# Mutating a minibinder against a nitroreductase family oxidoreductase

The target is a nitroreductase family deazaflavin-dependent oxidoreductase, possibly a single domain of it.

Target sequence: MSQDQFLYLTTTGWKTGRKHEIETWFVEHKKKYYIMSEGRERAHWVQNIIHDPAVSFSVGGKNFAGTGRVVVVDDDGKEEPLVAEIKRLMKSKYRWDSGMIVELAPS

Starting minibinder: PPGETEAERRRRWLERLAVLRRLMHTLLAMEAAGLASPVVEELKRMTLRGMQFSRVDDEEEAQ

All structures and binding effects described here come from prediction rather than measurement.

## Trial 1: E31->D

With mutation E31->D, predicted target binding is diminished. Binder position 31 sits in helix 1, against target R95. The shorter aspartate keeps that contact and forms a salt bridge, but in helix 2, binder K44 loses contact with target W96 and binder R45 with target E38. Those losses may outweigh the new charge pair, and aspartate also suits a helix less well than glutamate. The starting design remains the parent for the next mutation.

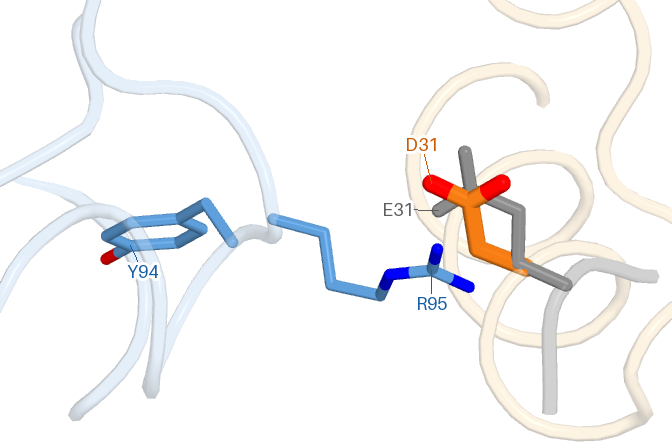
E31->D near target Y94 and R95, with the old side chain in gray, the new one in orange and target residues in blue. Here and below, any dashes link polar atoms that lie close in one sampled model; only those that persist from model to model count as bonds in the text.

## Trial 2: F53->R

The F53->R variant's predicted affinity for the target increases. This residue lies in the binder's loop just after helix 2. Phenylalanine only grazes target I22, and arginine is similarly peripheral, brushing target E21 and I22. Next door, binder S54 gains a hydrogen bond to target H20. A polar side chain may suit this marginal site better, though its own contacts explain little. F53->R is carried forward.

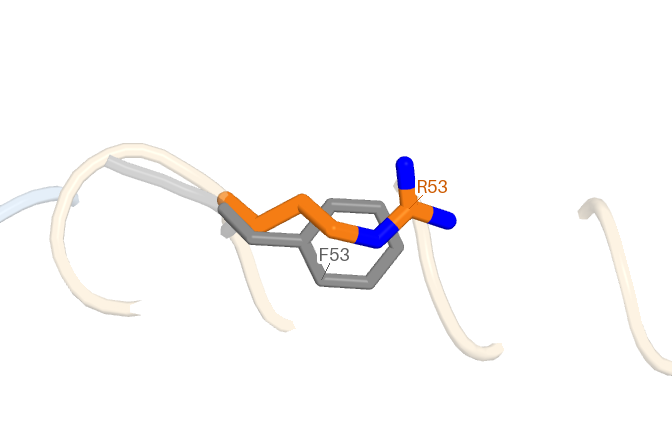
F53->R, with no target residue close enough to be drawn.

## Trial 3: L28->Y

L28->Y, applied to this binder, is predicted to yield a much looser complex. In helix 1, the leucine rests against target Y94. Tyrosine instead reaches target M1 and Q5 and hydrogen-bonds to target W25. The Y94 contact disappears, as do those of binder E31 with target R95 and binder K44 with target W96. In this sequence context, the larger ring seems to loosen the hold on the target's Y94–W96 stretch. The parent keeps L28.

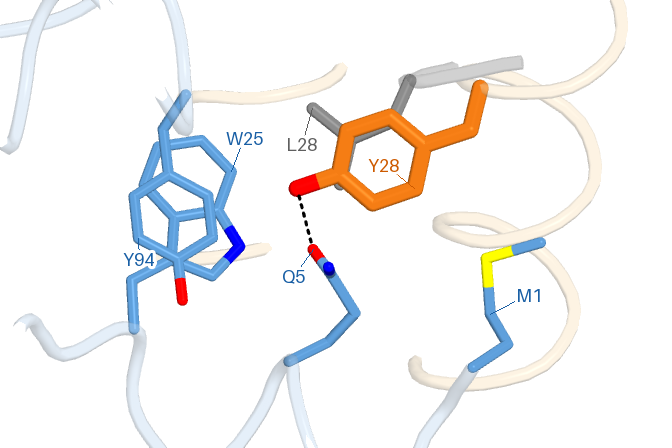
L28->Y among target M1, Q5, W25 and Y94.

## Trial 4: E41->L

Following E41->L, the modelled complex shows impaired binding. The glutamate, in binder helix 2, makes only glancing contact with target W96, while leucine settles against the ring. A hydrophobic side chain beside tryptophan looks like a sensible pairing, and the contacts don't explain the decline. The mutation is dropped.

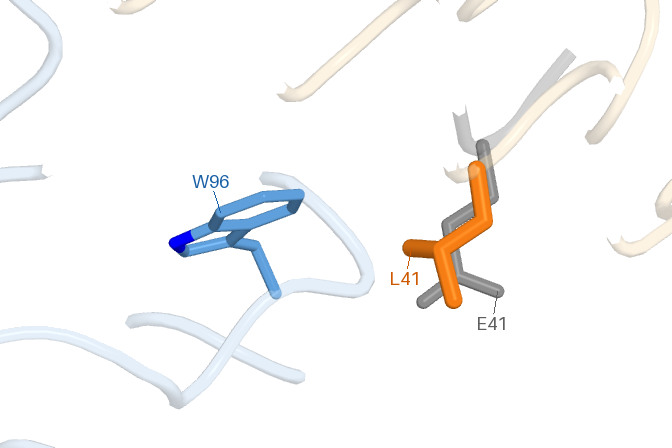
E41->L beside target W96.

## Trial 5: W13->L

With mutation W13->L, computed target binding is reduced. Both side chains reach from binder helix 1 to E21, on a target strand, but with leucine, binder S54 loses its own contact with that glutamate. The broad tryptophan ring probably covers the strand better and may help seat the binder's loop beside it. W13 stays.

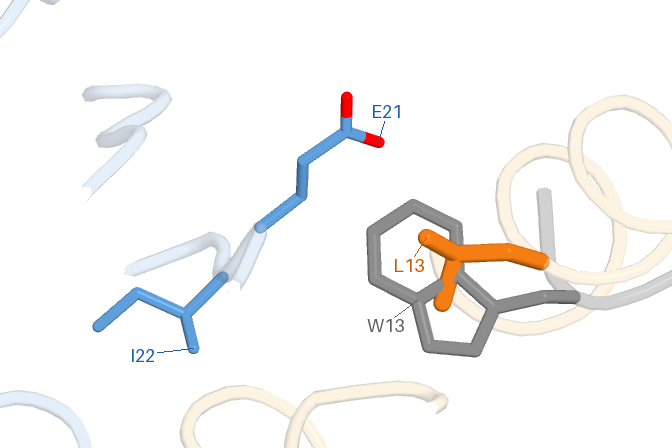
W13->L near target E21 and I22.

## Trial 6: E31->W

The E31->W variant's predicted affinity falls sharply. In the current parent, E31 lies against target R95 and forms a salt bridge with it. Tryptophan touches target K93 and R95 but cannot supply the charge pair, and binder K44 and R45 both lose contact with target W96. The bulky ring plausibly disturbs the fit of helix 2 against this target loop. The parent is unchanged.

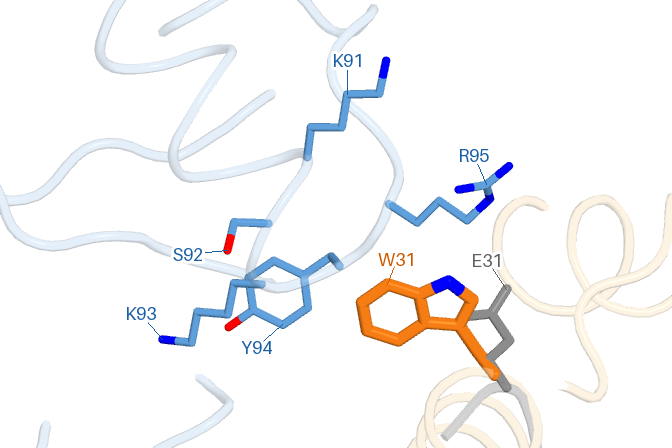
E31->W alongside target K91, S92, K93, Y94 and R95.

## Trial 7: H25->T

H25->T is predicted to yield a binder about as tight as the parent. The histidine, in helix 1, only skims target Q5 and F6, and threonine just skims F6. Neither engages the target firmly, which may be why the exchange matters so little. The parent keeps H25.

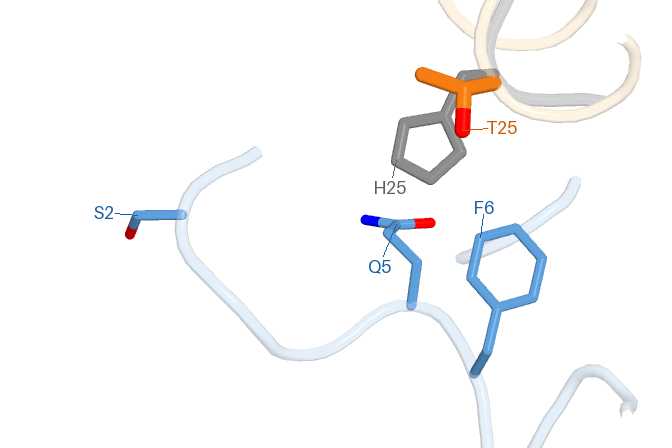
H25->T near target S2, Q5 and F6.

## Trial 8: E31->D

Following E31->D, now in the parent carrying R53, the complex shows weaker predicted binding. Aspartate still touches target R95, but this time lacks the salt bridge that glutamate makes. Binder K44 gains a hydrogen bond to the R95 backbone. Since aspartate fares worse both with the bridge (trial 1) and without it, glutamate's length or helix preference probably matters beyond its charge. E31 stays.

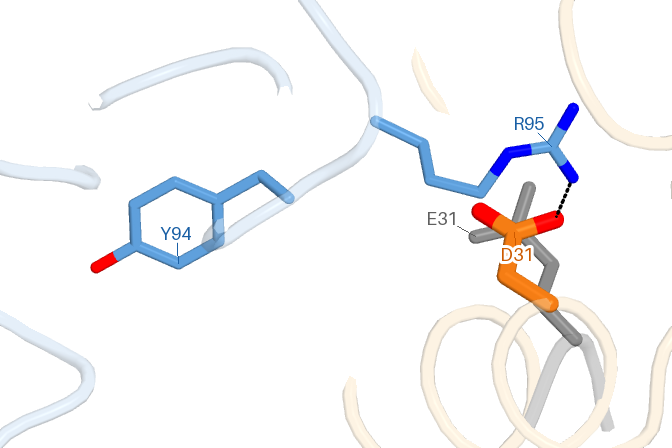
E31->D next to target Y94 and R95.

## Trial 9: L48->Y

With mutation L48->Y, predicted target binding is greatly diminished. Leucine projects from binder helix 2 against target W25 and E38. Tyrosine keeps those contacts and adds hydrogen bonds to target T24 and the M36 backbone. Its neighbors pay, however: binder K44 leaves target W96, binder Q52 leaves target I22, and binder S54 loses its bond to target H20. The site appears to want a compact, nonpolar side chain, so that a large polar ring displaces the surrounding residues. L48 is retained.

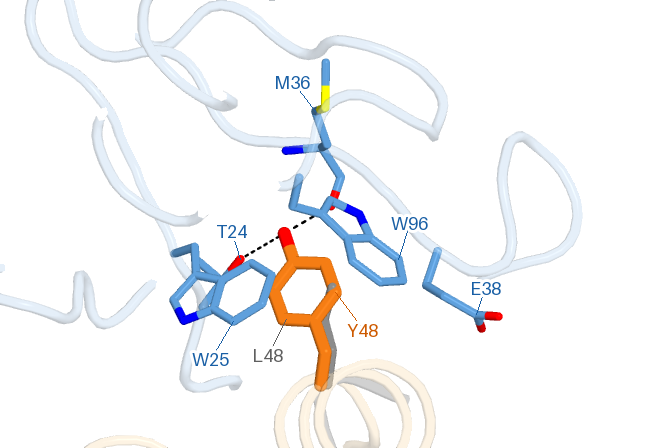
L48->Y surrounded by target T24, W25, M36, E38 and W96.

## Trial 10: L28->Y + R49->S + R55->Y

The L28->Y + R49->S + R55->Y variant's predicted affinity is roughly maintained. Here binder Y28 hydrogen-bonds to target W25 while keeping the Y94 contact it gave up in trial 3. In helix 2, S49 replaces a salt bridge to target E38 with a hydrogen bond. In the loop, Y55 removes a positive charge from beside target R18 and hydrogen-bonds to target E21.

Elsewhere, binder E6 pairs with target R18, though binder R9 also comes near that like charge. Binder M24 loses target F6, and binder S54 loses its bond to target H20 and its contact with E21. Gains and losses may cancel, but the individual effects cannot be separated. None of these mutations is kept.

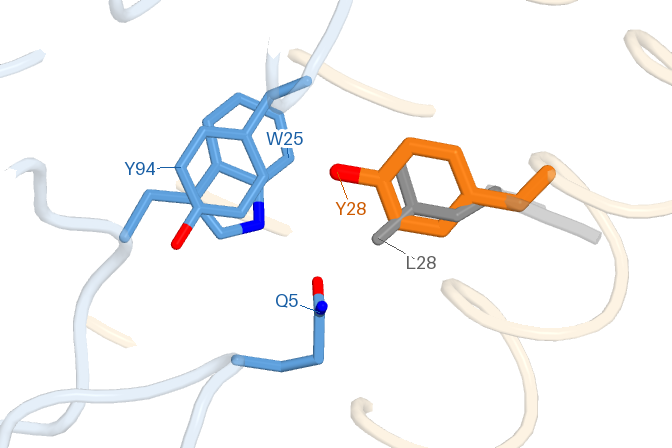
L28->Y with target Q5, W25 and Y94.

## Trial 11: R21->Y

R21->Y is expected to yield a far looser binder. From helix 1, the arginine lies against target F6 and E23 and forms a salt bridge with the latter. Tyrosine keeps only the F6 contact, and binder K44 loses target W96. A rigid ring may be unable to fit along both F6 and E23 as a flexible polar chain can. The parent keeps R21.

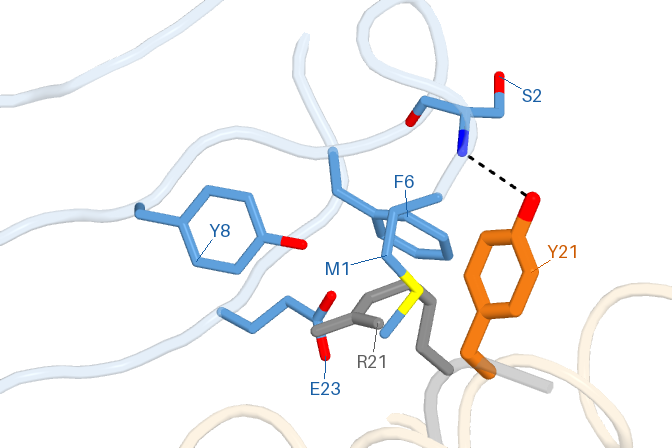
R21->Y near target M1, S2, F6, Y8 and E23.

## Trial 12: K44->Q

Following K44->Q, the modelled complex shows severely impaired binding. This helix 2 lysine lays its hydrocarbon chain against target W25 and W96 and hydrogen-bonds to the Y94 backbone. Glutamine makes no stable target contact, and binder L28 loses Y94 as well. Lysine's long nonpolar stem and charged tip seem well matched to a site that combines aromatic rings with an available backbone carbonyl. K44 stays.

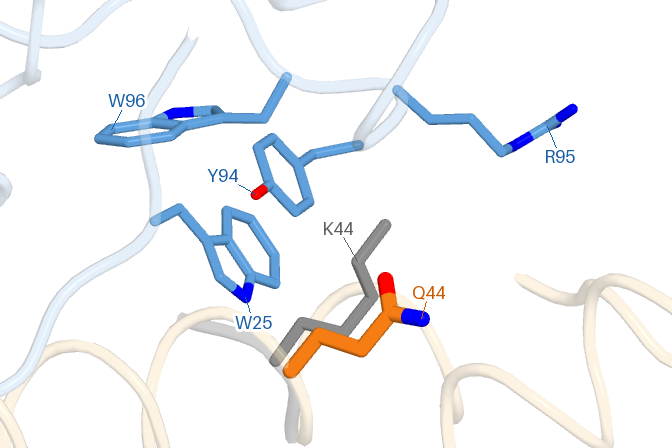
K44->Q among target W25, Y94, R95 and W96.

## Trial 13: L48->N

With mutation L48->N, predicted target binding drops steeply. The leucine's contacts with target W25 and E38 have no reliable counterpart, because the variant cannot be placed on the target with confidence. Asparagine is close to leucine in size but polar and a poorer helix former, so compactness alone is probably not enough here. The mutation is discarded.

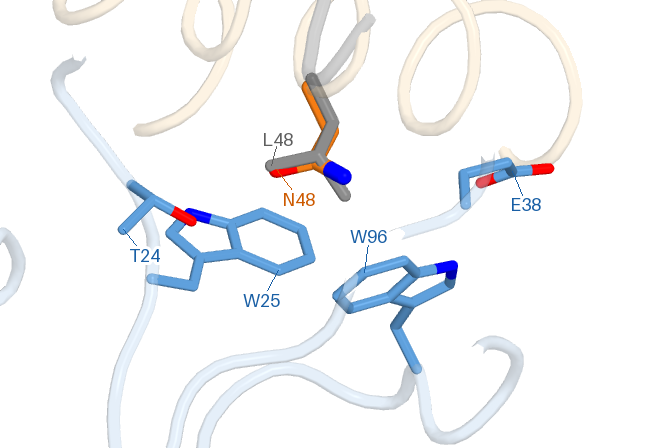
L48->N near target T24, W25, E38 and W96.

## Trial 14: H25->F + L28->Y + R55->Y

The H25->F + L28->Y + R55->Y variant's predicted affinity rises. Binder F25 sits against target Q5 and F6, which histidine only skimmed. Binder Y28 keeps the contact with target Y94 and hydrogen-bonds to Q5. Binder Y55 rests on target E21 and hydrogen-bonds to it, replacing an arginine that sat near the like charge of target R18, although binder R9 now approaches R18.

Binder K44 gains a hydrogen bond to the backbone of target R95, and binder S54 trades its bond to target H20 for one to the E21 backbone. Fuller coverage of the target's N-terminal region may help, but this variant differs from trial 10 at both 25 and 49, so F25 cannot take the credit alone. All three mutations enter the parent.

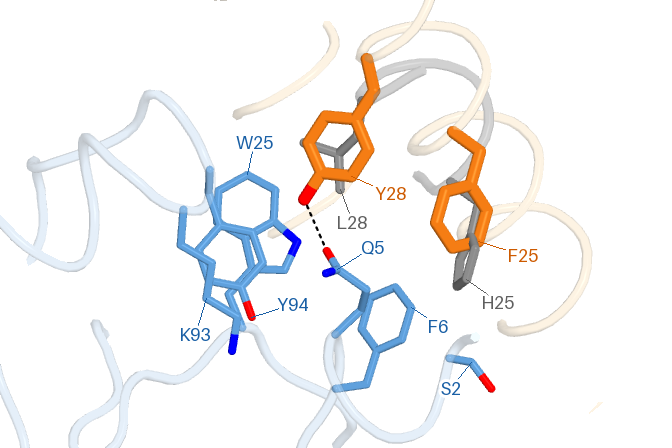
L28->Y + H25->F with target S2, Q5, F6, W25, K93 and Y94.

## Trial 15: L48->K

L48->K is predicted to yield a much weaker binder. Lysine touches target W25, E38 and W96, just as leucine does in this parent. However, binder K44 loses target W25 and its bond to the Y94 backbone, and binder E31 no longer lies against target R95. Placing a charge beside the tryptophans, one helical turn from K44, probably costs more than nearby E38 can repay. L48 remains.

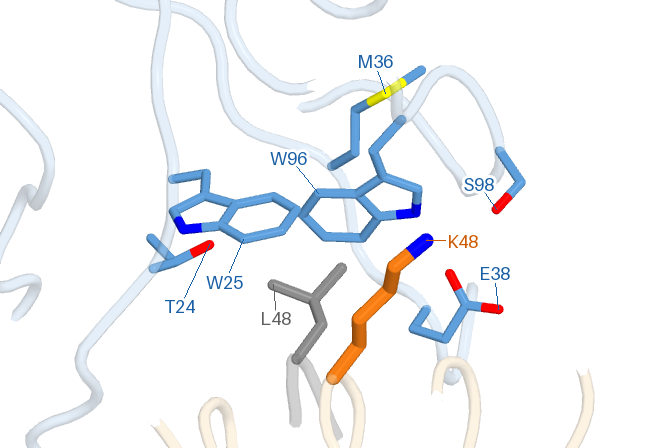
L48->K amid target T24, W25, M36, E38, W96 and S98.

## Trial 16: R21->E

Following R21->E, the complex shows improved predicted binding. The binder's new glutamate keeps contact with target F6 and E23 and hydrogen-bonds to target Y8, but replaces a salt bridge with a like-charge approach to E23. Further along helix 1, F25 reaches target S2, while Y28 settles against target Q5 and hydrogen-bonds to W25. Binder E31 and K44 give up some contact with target R95 and W96.

Charge alone would suggest the opposite result. The Y8 bond and closer seating of helix 1 may more than compensate, and the tyrosine of trial 11 probably suffered from more than a missing salt bridge. R21->E is carried forward.

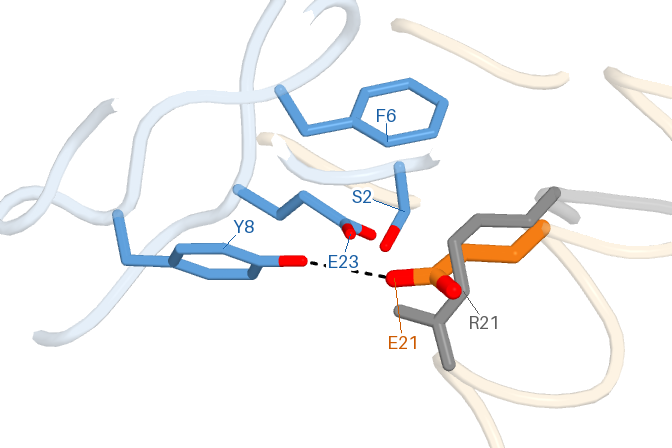
R21->E near target S2, F6, Y8 and E23.

## Trial 17: M24->F + E31->P + K44->D

With mutations M24->F + E31->P + K44->D, predicted target binding is greatly reduced, and no reliable bound arrangement emerges. In the parent, M24 touches target F6 and W25, E31 pairs with target R95, and K44 engages target W25 and the Y94 backbone. Phenylalanine could crowd the aromatic patch, proline could disrupt helix 1, and aspartate lacks lysine's reach and charge. Any of these could contribute, and the parent keeps all three residues.

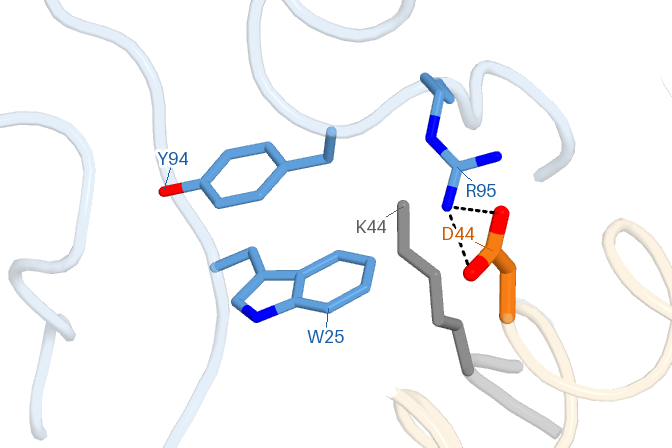
K44->D with target W25, Y94 and R95.

## Trial 18: E21->P

The E21->P variant's computed affinity decreases sharply. Proline still touches target F6 but loses E23 and the hydrogen bond to Y8. Binder M24 also loses target F6, F25 loses target S2, and Y28 loses its bond to target Q5. Added contacts from binder K44 and R45 do not rescue it. Proline lacks a backbone NH and likely distorts helix 1 just where it meets the target. The binder keeps E21.

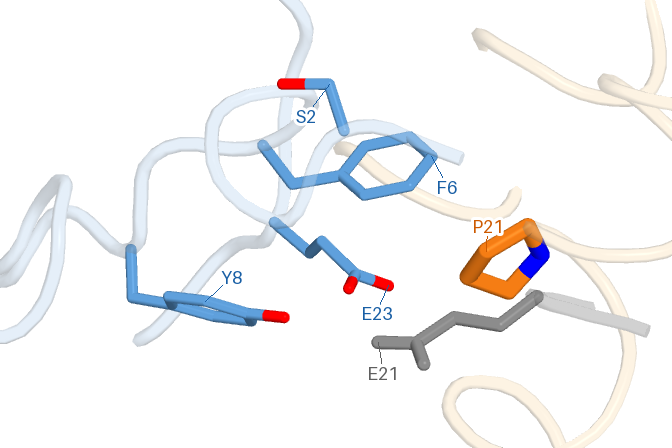
E21->P near target S2, F6, Y8 and E23.

## Trial 19: Y55->P

Y55->P is predicted to yield a binder roughly equivalent to the parent. Proline gives up tyrosine's hydrogen bond to target E21 and only brushes that residue, while binder D57 gains a hydrogen bond to target H20. A loop accommodates proline more readily than a helix does, and the tyrosine's contacts appear dispensable or replaceable. The parent keeps Y55.

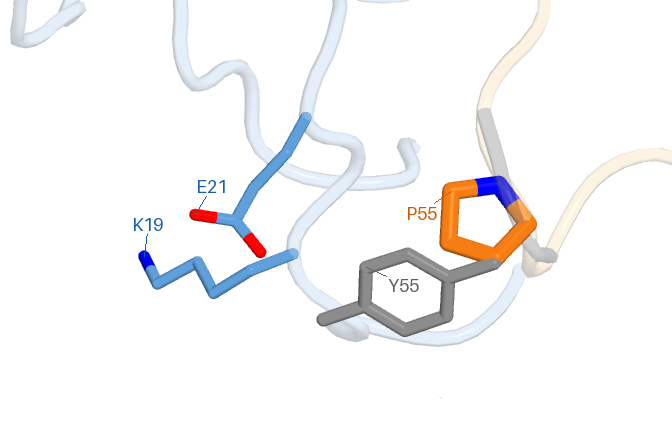
Y55->P beside target K19 and E21.

## The best design

The best design is the parent from trial 16, carrying R21->E + H25->F + L28->Y + F53->R + R55->Y. It is predicted to bind far better than the starting design, with a confidently modelled interface.

Final sequence: PPGETEAERRRRWLERLAVLERLMFTLYAMEAAGLASPVVEELKRMTLRGMQRSYVDDEEEAQ

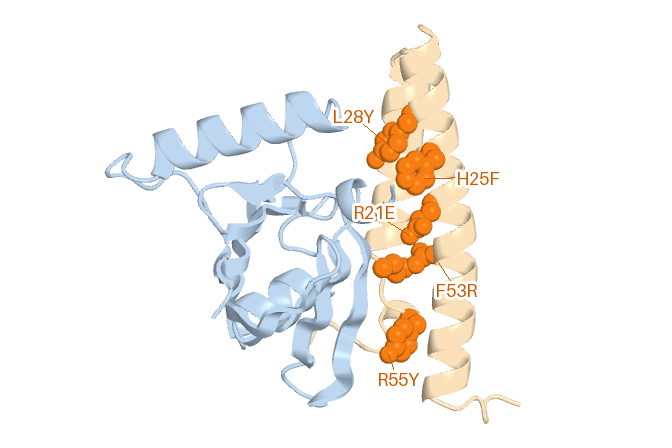
The whole final complex, with the target in pale blue, the binder in pale orange and side chains that differ from the start as orange spheres.

## What this target wants from a binder

The predictions favor a firm hold from helix 2 on the region around target W25, Y94 and W96. Binder position 48 needs a compact hydrophobic side chain: leucine does far better than tyrosine, asparagine or lysine. Position 44 favors lysine, which can lie along W25 and reach the Y94 backbone. Binder M51 and Q52 add hydrogen bonds along the target's E23–T24 strand, and R49 pairs with target E38, though none of them is tested alone.

On helix 1, the models favor tryptophan over leucine at 13, against target E21, and glutamate over aspartate or tryptophan at 31, facing target R95. Position 21 does best with glutamate, a flexible polar residue that touches target F6 and E23 and bonds to Y8. Aromatics at 25 and 28 cover the target's N-terminal region, but they are supported only as a set with Y55, and Y28 alone is strongly disfavored. In the binder's loop, arginine is preferred to phenylalanine at 53, while 55 tolerates either tyrosine or proline.

The predictions argue against proline in helix 1, tyrosine at 21, leucine at 41, and bulk or polarity at 48. They also caution against judging a mutation by one new hydrogen bond or salt bridge, since such gains often come with lost contacts at neighboring positions.